# Editing a minibinder against an alkylmercury lyase family protein

The target was a bacterial alkylmercury lyase family protein.

Target sequence: MKVELLHILDCPNTDIAEANARAALDAIGFVDVAVELVAIRTEAEATNSPFGGSPTLLVDGVDLFPTAPVRSLACRVYSTESGFAGAPTPEQIEAALRGASR

Starting binder: GNNDEDDEYFVEIVDKDGTVLREYRFDTEEDALKFMFYLMRPGGEEYKDDPDLKDAQRVIVVRRN

Structure prediction before any mutation:
């Protein structure tokens, strides 16, 4: 299992998404799986990746929260239990990881 | 460089279908990115409280000639 966090530089939600992904991985026992940060700097890099807006979490190259890819520098909105946010919650990531591991 | 002098940059708030709910114009990509990050900062949930933005799915930076 390879976990990547695609982000644009200076995105205010990158650190939150990384921490939430770490917490989710630890909760389900993937303590040795790293969260690898991958910066998207240009429209070309966005277009050449499954980037769905910053932050995007990939598991084995596939978006953990499937959405249409984007060709631009972008932020994405996550719908959470407490409303809209700029990053998924640890609970959302954990649920998605359990579904993807099957 | 690769920049076009006539380029305009927009920050666009879009819904799930790509419909532009609101947009803002900037002279540079740097200023557009700064504004996008301002909108999406933790605690900056203006789209939750604005009825015109309740369907927001993404905030994108778009270059136009």
């Amino acid at each position: 299992m390879k976990v990547e966090l695609l982000h644009i530089l200076d995105c205010p939600n990158t650190d939150i998404a990384e921490a939430n992904a770490r917490a989710a991985l630890d909760a389900i026992g993937f303590v040795d799986v790293a969260v690898e940060l991958v910066a998207i700097r240009t429209e070309a890099e966005a277009t050449n990746s499954p980037f769905g807006g910053s932050p995007t979490l990939l598991v084995d190259g596939v978006d953990l929260f499937p959405t249409a890819p984007v060709r631009s520098l972008a932020c994405r909105v996550y719908s959470t239990e407490s409303g809209f946010a700029g990053a998924p919650t640890p609970e959302q990531i954990e649920a998605a990881l359990r579904g993807a591991s099957r | 460089g690769n920049n076009d002098e006539d380029d305009e940059y927009f920050v666009e708030i879009v819904d799930k279908d790509g419909t532009v709910l609101r947009e803002y114009r900037f002279d540079t990509e740097e200023d557009a990115l700064k504004f996008m990050f301002y909108l999406m900062r933790p605690g900056g949930e203006e789209y939750k409280d604005d009825p015109d933005l309740k369907d927001a799915q993404r905030v994108i930076v778009v270059r136009r000639n």

All structures and binding effects here are model predictions, not experimental findings.

## p.Pro42Met, p.Lys48Gln and p.Val59Asp

In the starting binder, the first baseline, Pro42 lay against target Pro12 and Ile16, Lys48 engaged target Ser82 through Phe84, and Val59 made a backbone hydrogen bond with target Cys75. With these edits, the binder ranked far below the baseline in predicted binding. No reliable pose emerged. Charge at position 59 may have disrupted strand pairing, though no edit was isolated.

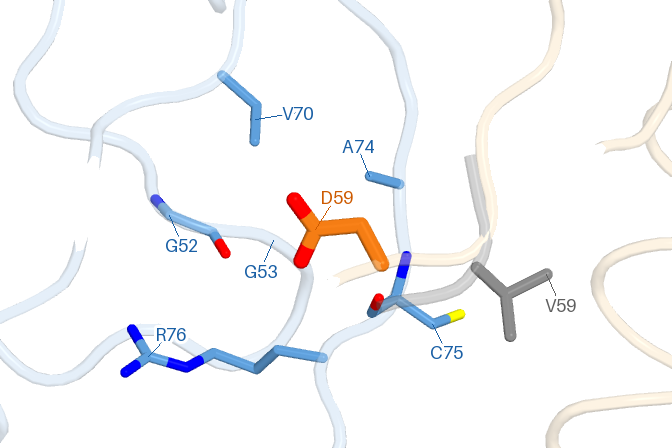
p.Val59Asp overlaid on the earlier pose, old side chain gray and new orange, with target residues including Ala74 and Cys75 in blue. The close-ups each come from a single predicted structure, whose polar contacts are dashed; the text goes by what most predictions agree on, which may be fewer bonds.

## p.Met40Asn, p.Arg41Trp and p.Val61Ile

Binder Met40 contacted target Asn13, Cys75 and Val77, Arg41 grazed target Pro12, and Val61 paired backbones with target Leu73. When these edits went in, predicted affinity fell sharply. The mutant could not be placed confidently, leaving no contacts to explain why.

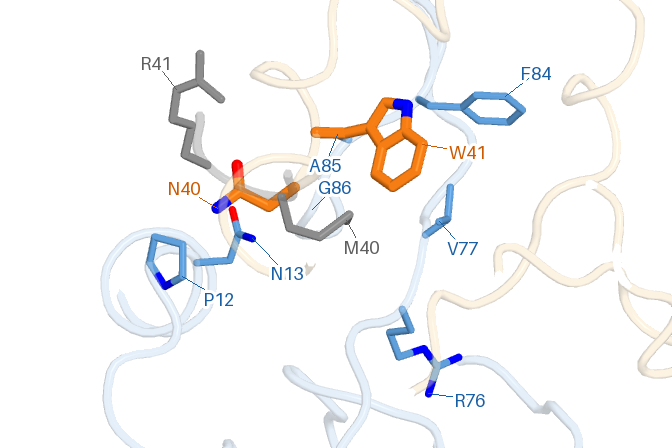
p.Met40Asn and p.Arg41Trp with target Pro12, Asn13 and Val77.

## p.Phe37Glu and p.Val61Trp

From the binder's helix, Phe37 covered target Ile8, Asp10, Cys11, Pro12 and Cys75, while Val61 paired with target Leu73. If these edits were made, the model suggested, binding would be severely compromised. The pose was unresolved. Putting a carboxylate near target Asp10 was one plausible cause.

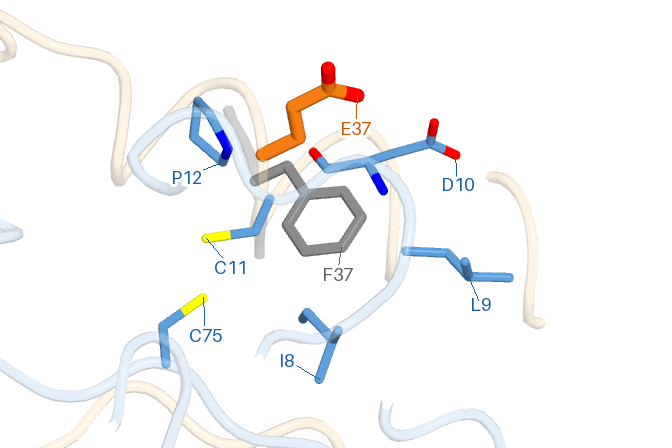
p.Phe37Glu with target Ile8 through Pro12.

## p.Arg58Leu and p.Val61Tyr

On the binder's third strand, Arg58 hydrogen-bonded to target Thr67 and Ala68 and touched target Val70; Val61 paired with target Leu73. The edits were evaluated together, and the computed call was favorable.

The strand pairing slid by one residue: binder Leu58 replaced Val59 opposite target Cys75, and binder Ala56 replaced Gln57 opposite target Val77. Tyr61 had no lasting target contact. The new register may have helped, but neither edit could take sole credit. This mutant became the baseline.

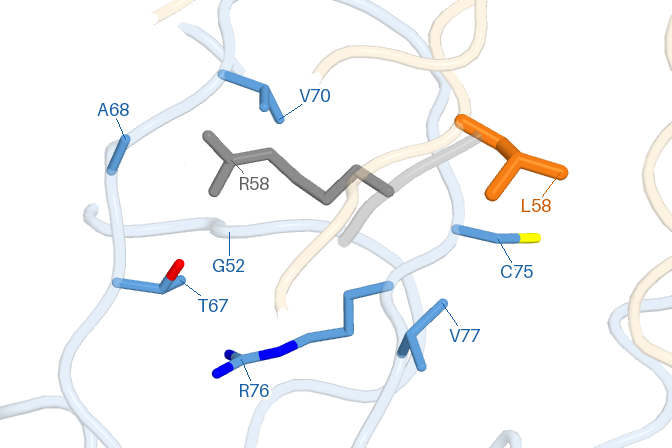
p.Arg58Leu with target Thr67, Val70 and Cys75.

## p.Gln57Glu

Binder Gln57 now hydrogen-bonded to the backbone of target Gly52 and Ala68 and leaned on target Val70. Basically, the edit pushed predicted binding steeply downward. Glu57 only brushed target Pro66 and Thr67, and the strand pairing slipped. Glutamate lacks glutamine's amide donor, so it probably could not satisfy the target's backbone carbonyls.

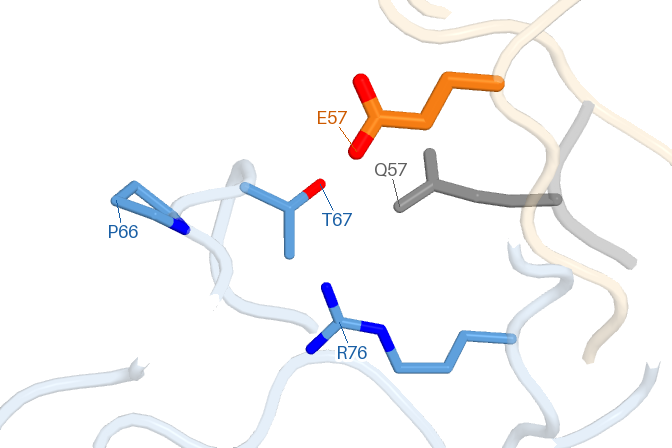
p.Gln57Glu with target Pro66, Thr67 and Arg76, the old binder overlaid on the new pose.

## p.Val59Leu

Binder Val59 lightly touched target Val70 and Ser72 through Ala74. Carrying leucine there, the binder was predicted to be much weaker than the baseline. Leu59 grazed only target Ala74, and hydrogen bonds to target Val77 and Gly52 disappeared. Compact, strand-favoring valine perhaps kept its neighbors better aligned.

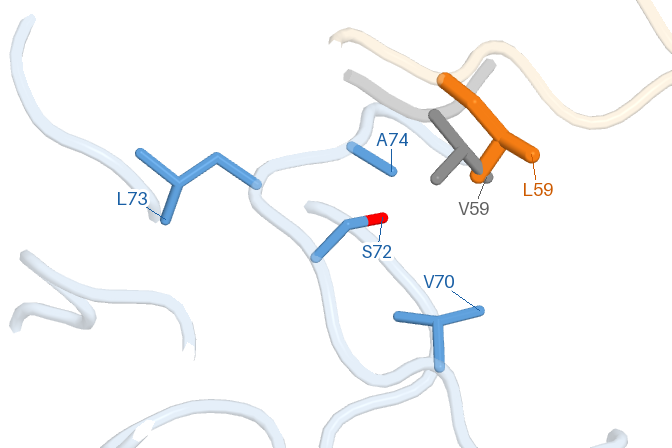
p.Val59Leu with target Val70, Ser72, Leu73 and Ala74.

## p.Ala56Met, p.Gln57Phe and p.Leu58Ile

Binder Ala56 and Leu58 paired with target Val77 and Cys75, flanking Gln57's bonds to target Gly52 and Ala68. With these edits, the binder's predicted rank was far below the baseline. All three positions traded hydrogen bonds for glancing contacts. Phenylalanine's inability to replace glutamine's polar bonds likely contributed.

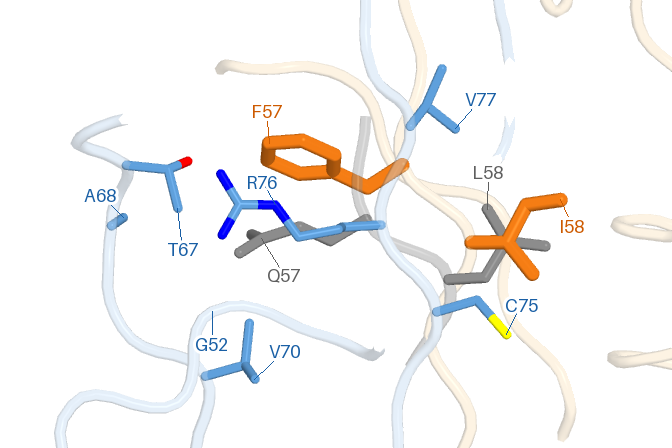
p.Gln57Phe and p.Leu58Ile with target Thr67, Cys75 and Val77.

## p.Met40Leu

In the binder's helix, Met40 rested on target Cys75 and Val77, its backbone bonding to target Asn13. When leucine went in, predicted affinity rose. Leu40 kept target Asn13 and Val77 but released Cys75, while binder Pro42 and Lys48 gained packing against target Asn13 and Ser82. The shorter, still hydrophobic side chain may have let the following loop settle. The edit joined the baseline.

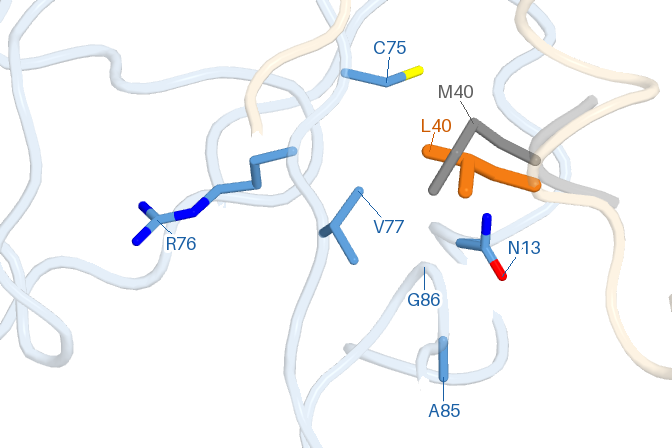
p.Met40Leu with target Asn13, Cys75 and Val77.

## p.Leu33Val and p.Gln57Ile

Binder Leu33 skimmed target Ile8 and Leu73, and Gln57 bonded to target Gly52 and Ala68. Were both edits made, binding would be expected to suffer badly. Val33 lacked stable target contact, and Ile57 lay against target Arg76 instead. Losing the donor at position 57 was again a plausible cause.

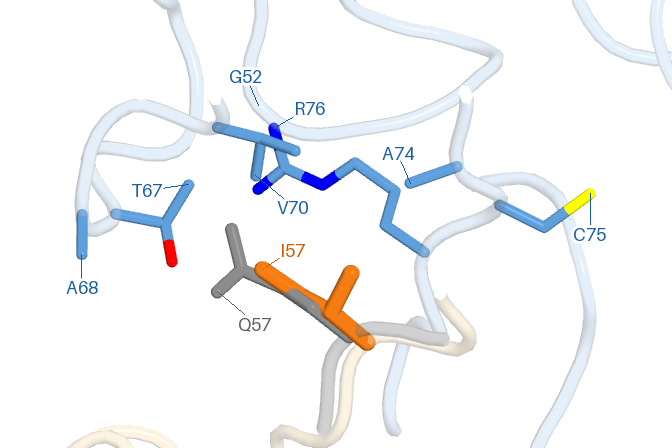
p.Gln57Ile with target Gly52, Ala68 and Arg76.

## p.Leu58Lys

Binder Leu58 paired backbones with target Cys75. Lysine was evaluated there, and the computed call was neutral. Lys58 hydrogen-bonded to target Gly52, Thr67 and Ala68, and the original strand register returned, but binder Pro42 and Lys48 lost contacts. Gains and losses apparently cancelled, and the baseline kept leucine.

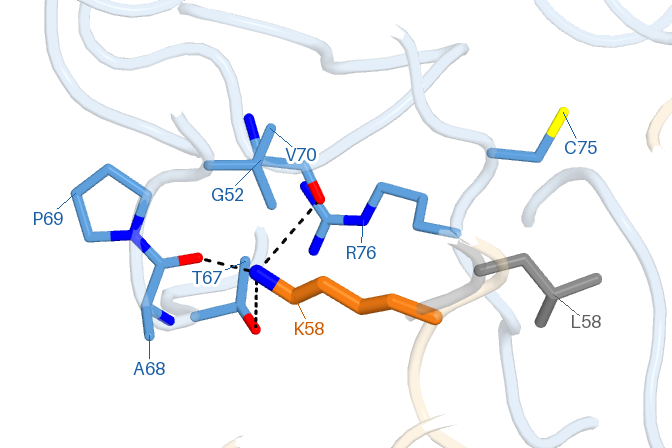
p.Leu58Lys with target Gly52, Thr67 and Ala68.

## p.Val59Leu alongside Leu40

Binder Val59 still only skimmed target Val70 and Ser72 through Ala74. In short, the edit drove modelled binding far downward. Leu59 settled against target Val70, but binder Ile60 lost its bond to target Ser72 and its packing against target Leu73. The larger side chain seemingly disturbed its neighbor.

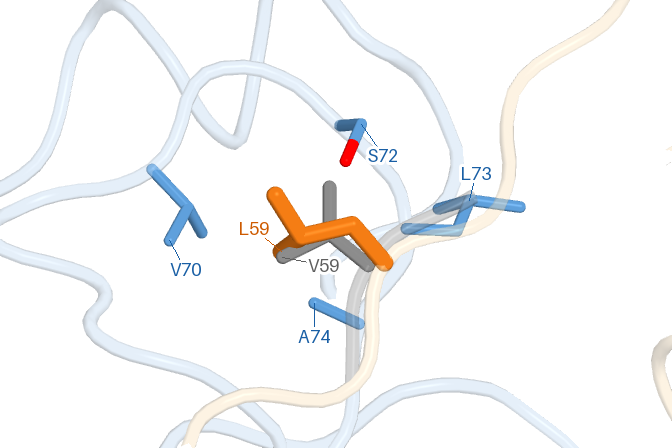
p.Val59Leu with target Val70, Ser72 and Leu73.

## p.Leu40Tyr and p.Ala56Ile

Binder Leu40 contacted target Asn13 and Val77, and Ala56 paired backbones with that same valine. Carrying both edits, the binder was expected to be far weaker than the baseline. No trustworthy pose was found, so crowding near target Val77 remained only a guess.

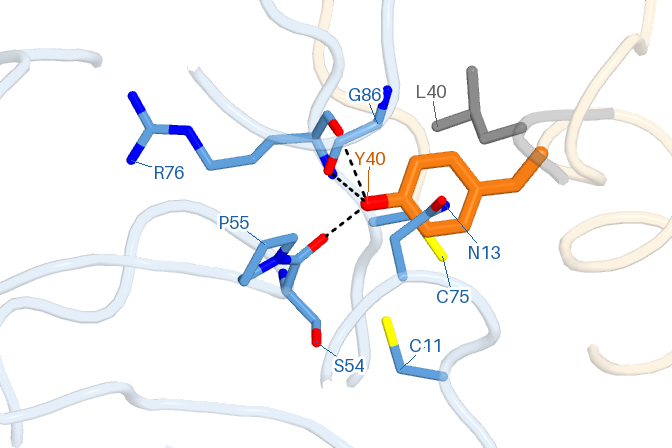
p.Leu40Tyr with target Asn13, Cys75 and Arg76.

## p.Phe37His, p.Leu58Arg and p.Ile60Val

Binder Phe37 covered the target's Ile8–Pro12 loop and Cys75, Leu58 paired with target Cys75, and Ile60 held target Ser72 and Leu73. With these edits, the mutant ranked far beneath the baseline in predicted binding. His37 bonded to the backbone of target Asp10 but left target Cys75, Arg58 reached target Thr67 and Ala68, and Val60 met target Ala74. The new polar bonds possibly failed to repay lost hydrophobic packing.

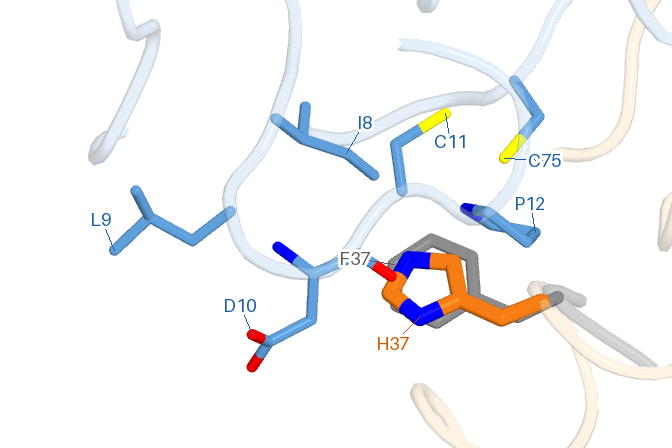
p.Phe37His with target Asp10, Pro12 and Cys75.

## p.Leu58Met and p.Arg64Gly

Binder Leu58 paired with target Cys75, whereas Arg64 had no persistent target contact. If both were replaced, the model indicated, binding would be greatly impaired. Met58 kept the pairing and Gly64 remained unengaged, while some packing against target Asn13 and Leu73 vanished. These modest changes hardly explained the loss; glycine may have loosened the strand.

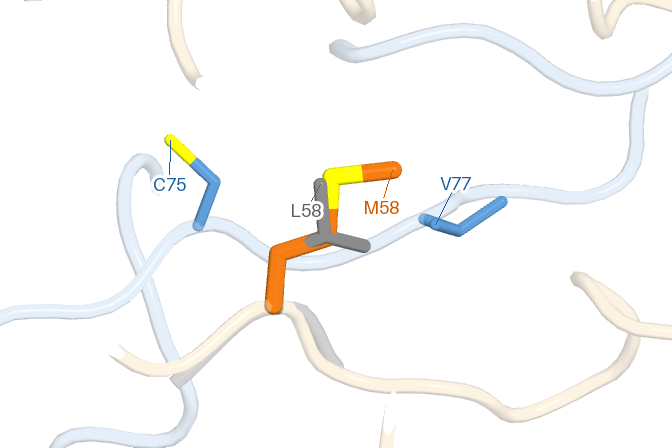
p.Leu58Met with target Cys75 and Val77.

## p.Gln57Glu, p.Ile60Asn and p.Val62Ile

Binder Gln57 bonded to target Gly52 and Ala68, Ile60 held target Ser72 and Leu73, and Val62 had no regular target partner. On evaluation, the computed call was strongly unfavorable. The pose moved: Glu57 paired with target Val77, Asn60 bonded only to target Ser72, and Ile62 stayed uninvolved. Losing the hold on target Gly52, Ala68 and Leu73 probably mattered.

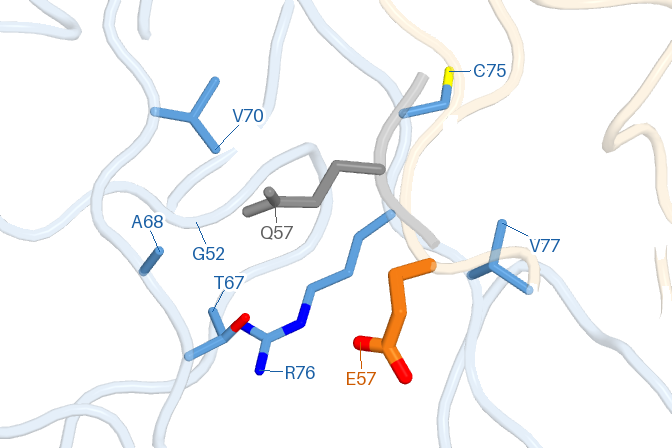
p.Gln57Glu with target Gly52, Ala68 and Val77.

## p.Leu33Gly, p.Leu40His and p.Ala56Met

Binder Leu33 grazed target Ile8 and Leu73, Leu40 contacted target Asn13 and Val77, and Ala56 paired with target Val77. Essentially, the edits sent predicted binding sharply downward. In a shifted pose, His40 hydrogen-bonded to target Asn13, Ser54 and Arg76, but Gly33 lost touch and Met56 lost its pairing. Burying a polar ring or putting glycine in the helix could have outweighed the new bonds.

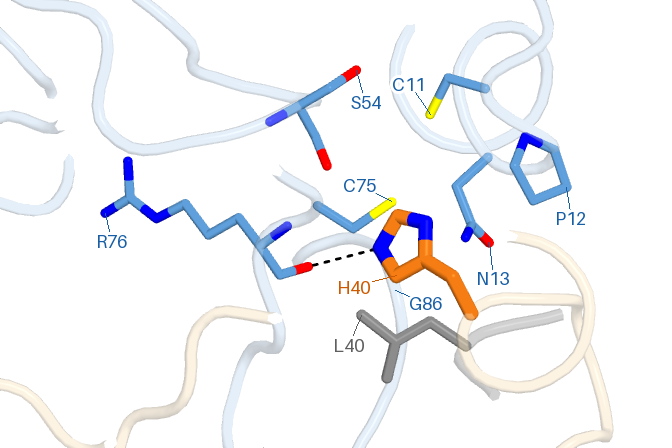
p.Leu40His with target Asn13, Ser54 and Arg76.

## p.Asp7Glu, p.Phe37Gln and p.Val59Ile

Binder Asp7 had no stable target contact, Phe37 covered the target's Ile8–Pro12 loop, and Val59 brushed the region around target Leu73. Carrying these edits, the binder was modelled as much weaker than the baseline. Its placement was uncertain. Removal of the aromatic ring was a reasonable but unproven suspect.

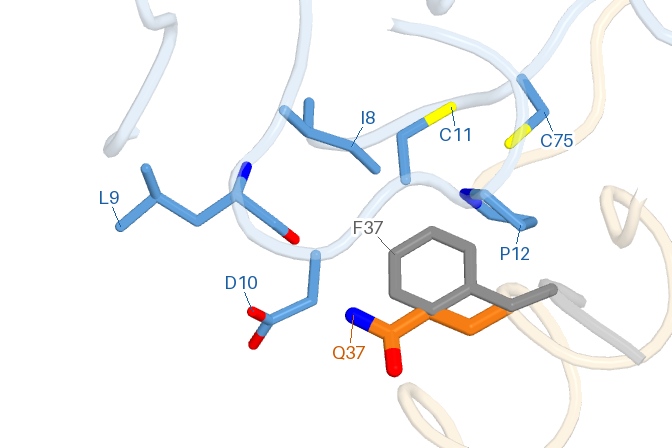
p.Phe37Gln overlaid on the earlier pose, with target Ile8 through Pro12.

## p.Glu12Asp and p.Leu58Arg

Binder Glu12, on the first strand, made no lasting target contact, and Leu58 paired with target Cys75. With both edits, the binder ranked below the baseline in predicted binding. Asp12 stayed unengaged, while Arg58 reached target Ala68 and Val70 as the pose shifted to the original register. Arginine missed lysine's bonds to target Gly52 and Thr67, perhaps leaving lost loop contacts uncompensated, although aspartate might also have weakened the binder's sheet.

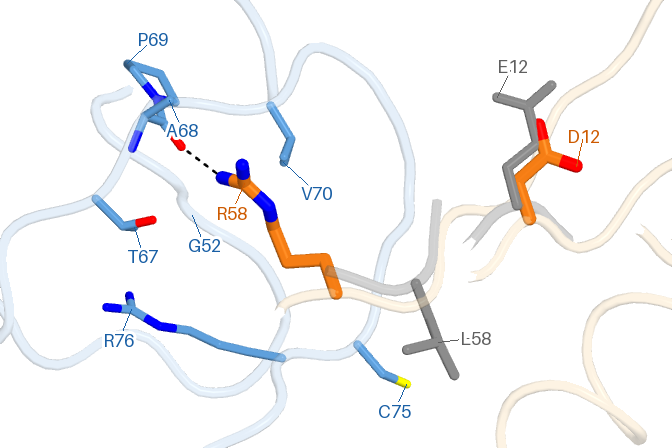
p.Leu58Arg and p.Glu12Asp with target Ala68 and Val70.

## p.Glu5Pro, p.Leu40Met and p.Leu58Lys

Binder Glu5, in a loop, had no regular target partner, Leu40 contacted target Asn13 and Val77, and Leu58 paired with target Cys75. When these edits went in, predicted affinity rose, and the mutant became the baseline.

The pose shifted. Lys58 hydrogen-bonded to target Gly52, Thr67 and Ala68 and lay along target Val70, Met40 regained target Cys75, and Pro5 stayed uninvolved. Lysine alone had been neutral, and methionine had earlier trailed leucine. The two may have suited each other in this register, but a contribution from proline could not be excluded.

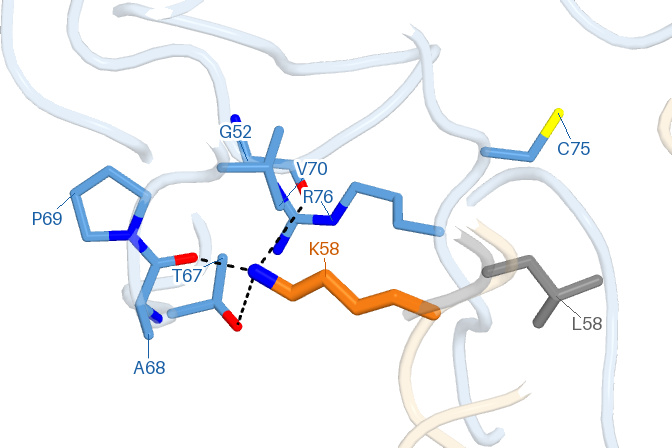
p.Leu58Lys with target Gly52, Thr67, Ala68 and Val70.

## The design carrying p.Glu5Pro, p.Arg58Lys and p.Val61Tyr

That last mutant was the best overall, with a confidently modelled interface and predicted binding far above the start.

Final binder: GNNDPDDEYFVEIVDKDGTVLREYRFDTEEDALKFMFYLMRPGGEEYKDDPDLKDAQKVIYVRRN

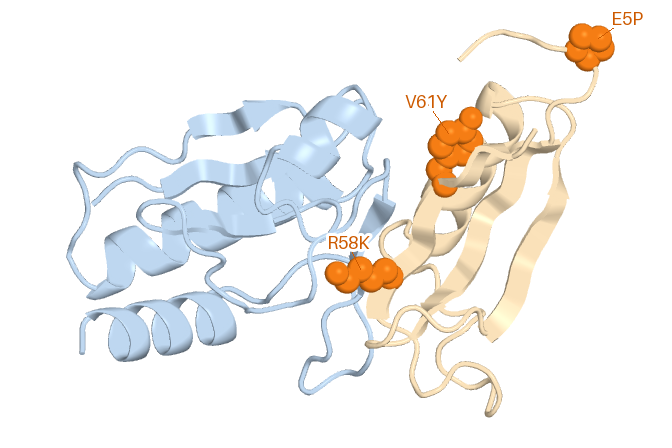
The final complex, target pale blue and binder pale orange, with side chains that differ from the start as orange spheres.

## What this target wanted from a binder

The predictions favored a binder strand paired along the target's own. In the final design, binder Gln57, Val59 and Tyr61 made backbone hydrogen bonds with target Val77, Cys75 and Leu73, while binder Ile60 rested on target Ala74. They also favored a side-chain donor reaching the backbone of target Gly52 and Ala68. Binder Gln57 supplied it in one register and Lys58 in the other, so the preferred residue depended on how the strand sat.

On the binder's helix, the predictions favored aromatic Phe37 over the target's Ile8–Pro12 loop and methionine or leucine at position 40 beside target Val77, supported by hydrophobic Leu33 and Met36. Binder Pro42 added packing against target Pro12 and Ile16, as did binder Tyr47 and Lys48 against target Phe84.

The clearest binder edits to avoid were p.Gln57Glu and p.Val59Leu, each predicted to be very costly alone. Polar residues at position 37, polar or aromatic ones at 40, bulk at 56, and glycine in the helix or strand also fared poorly, though only ever alongside other edits.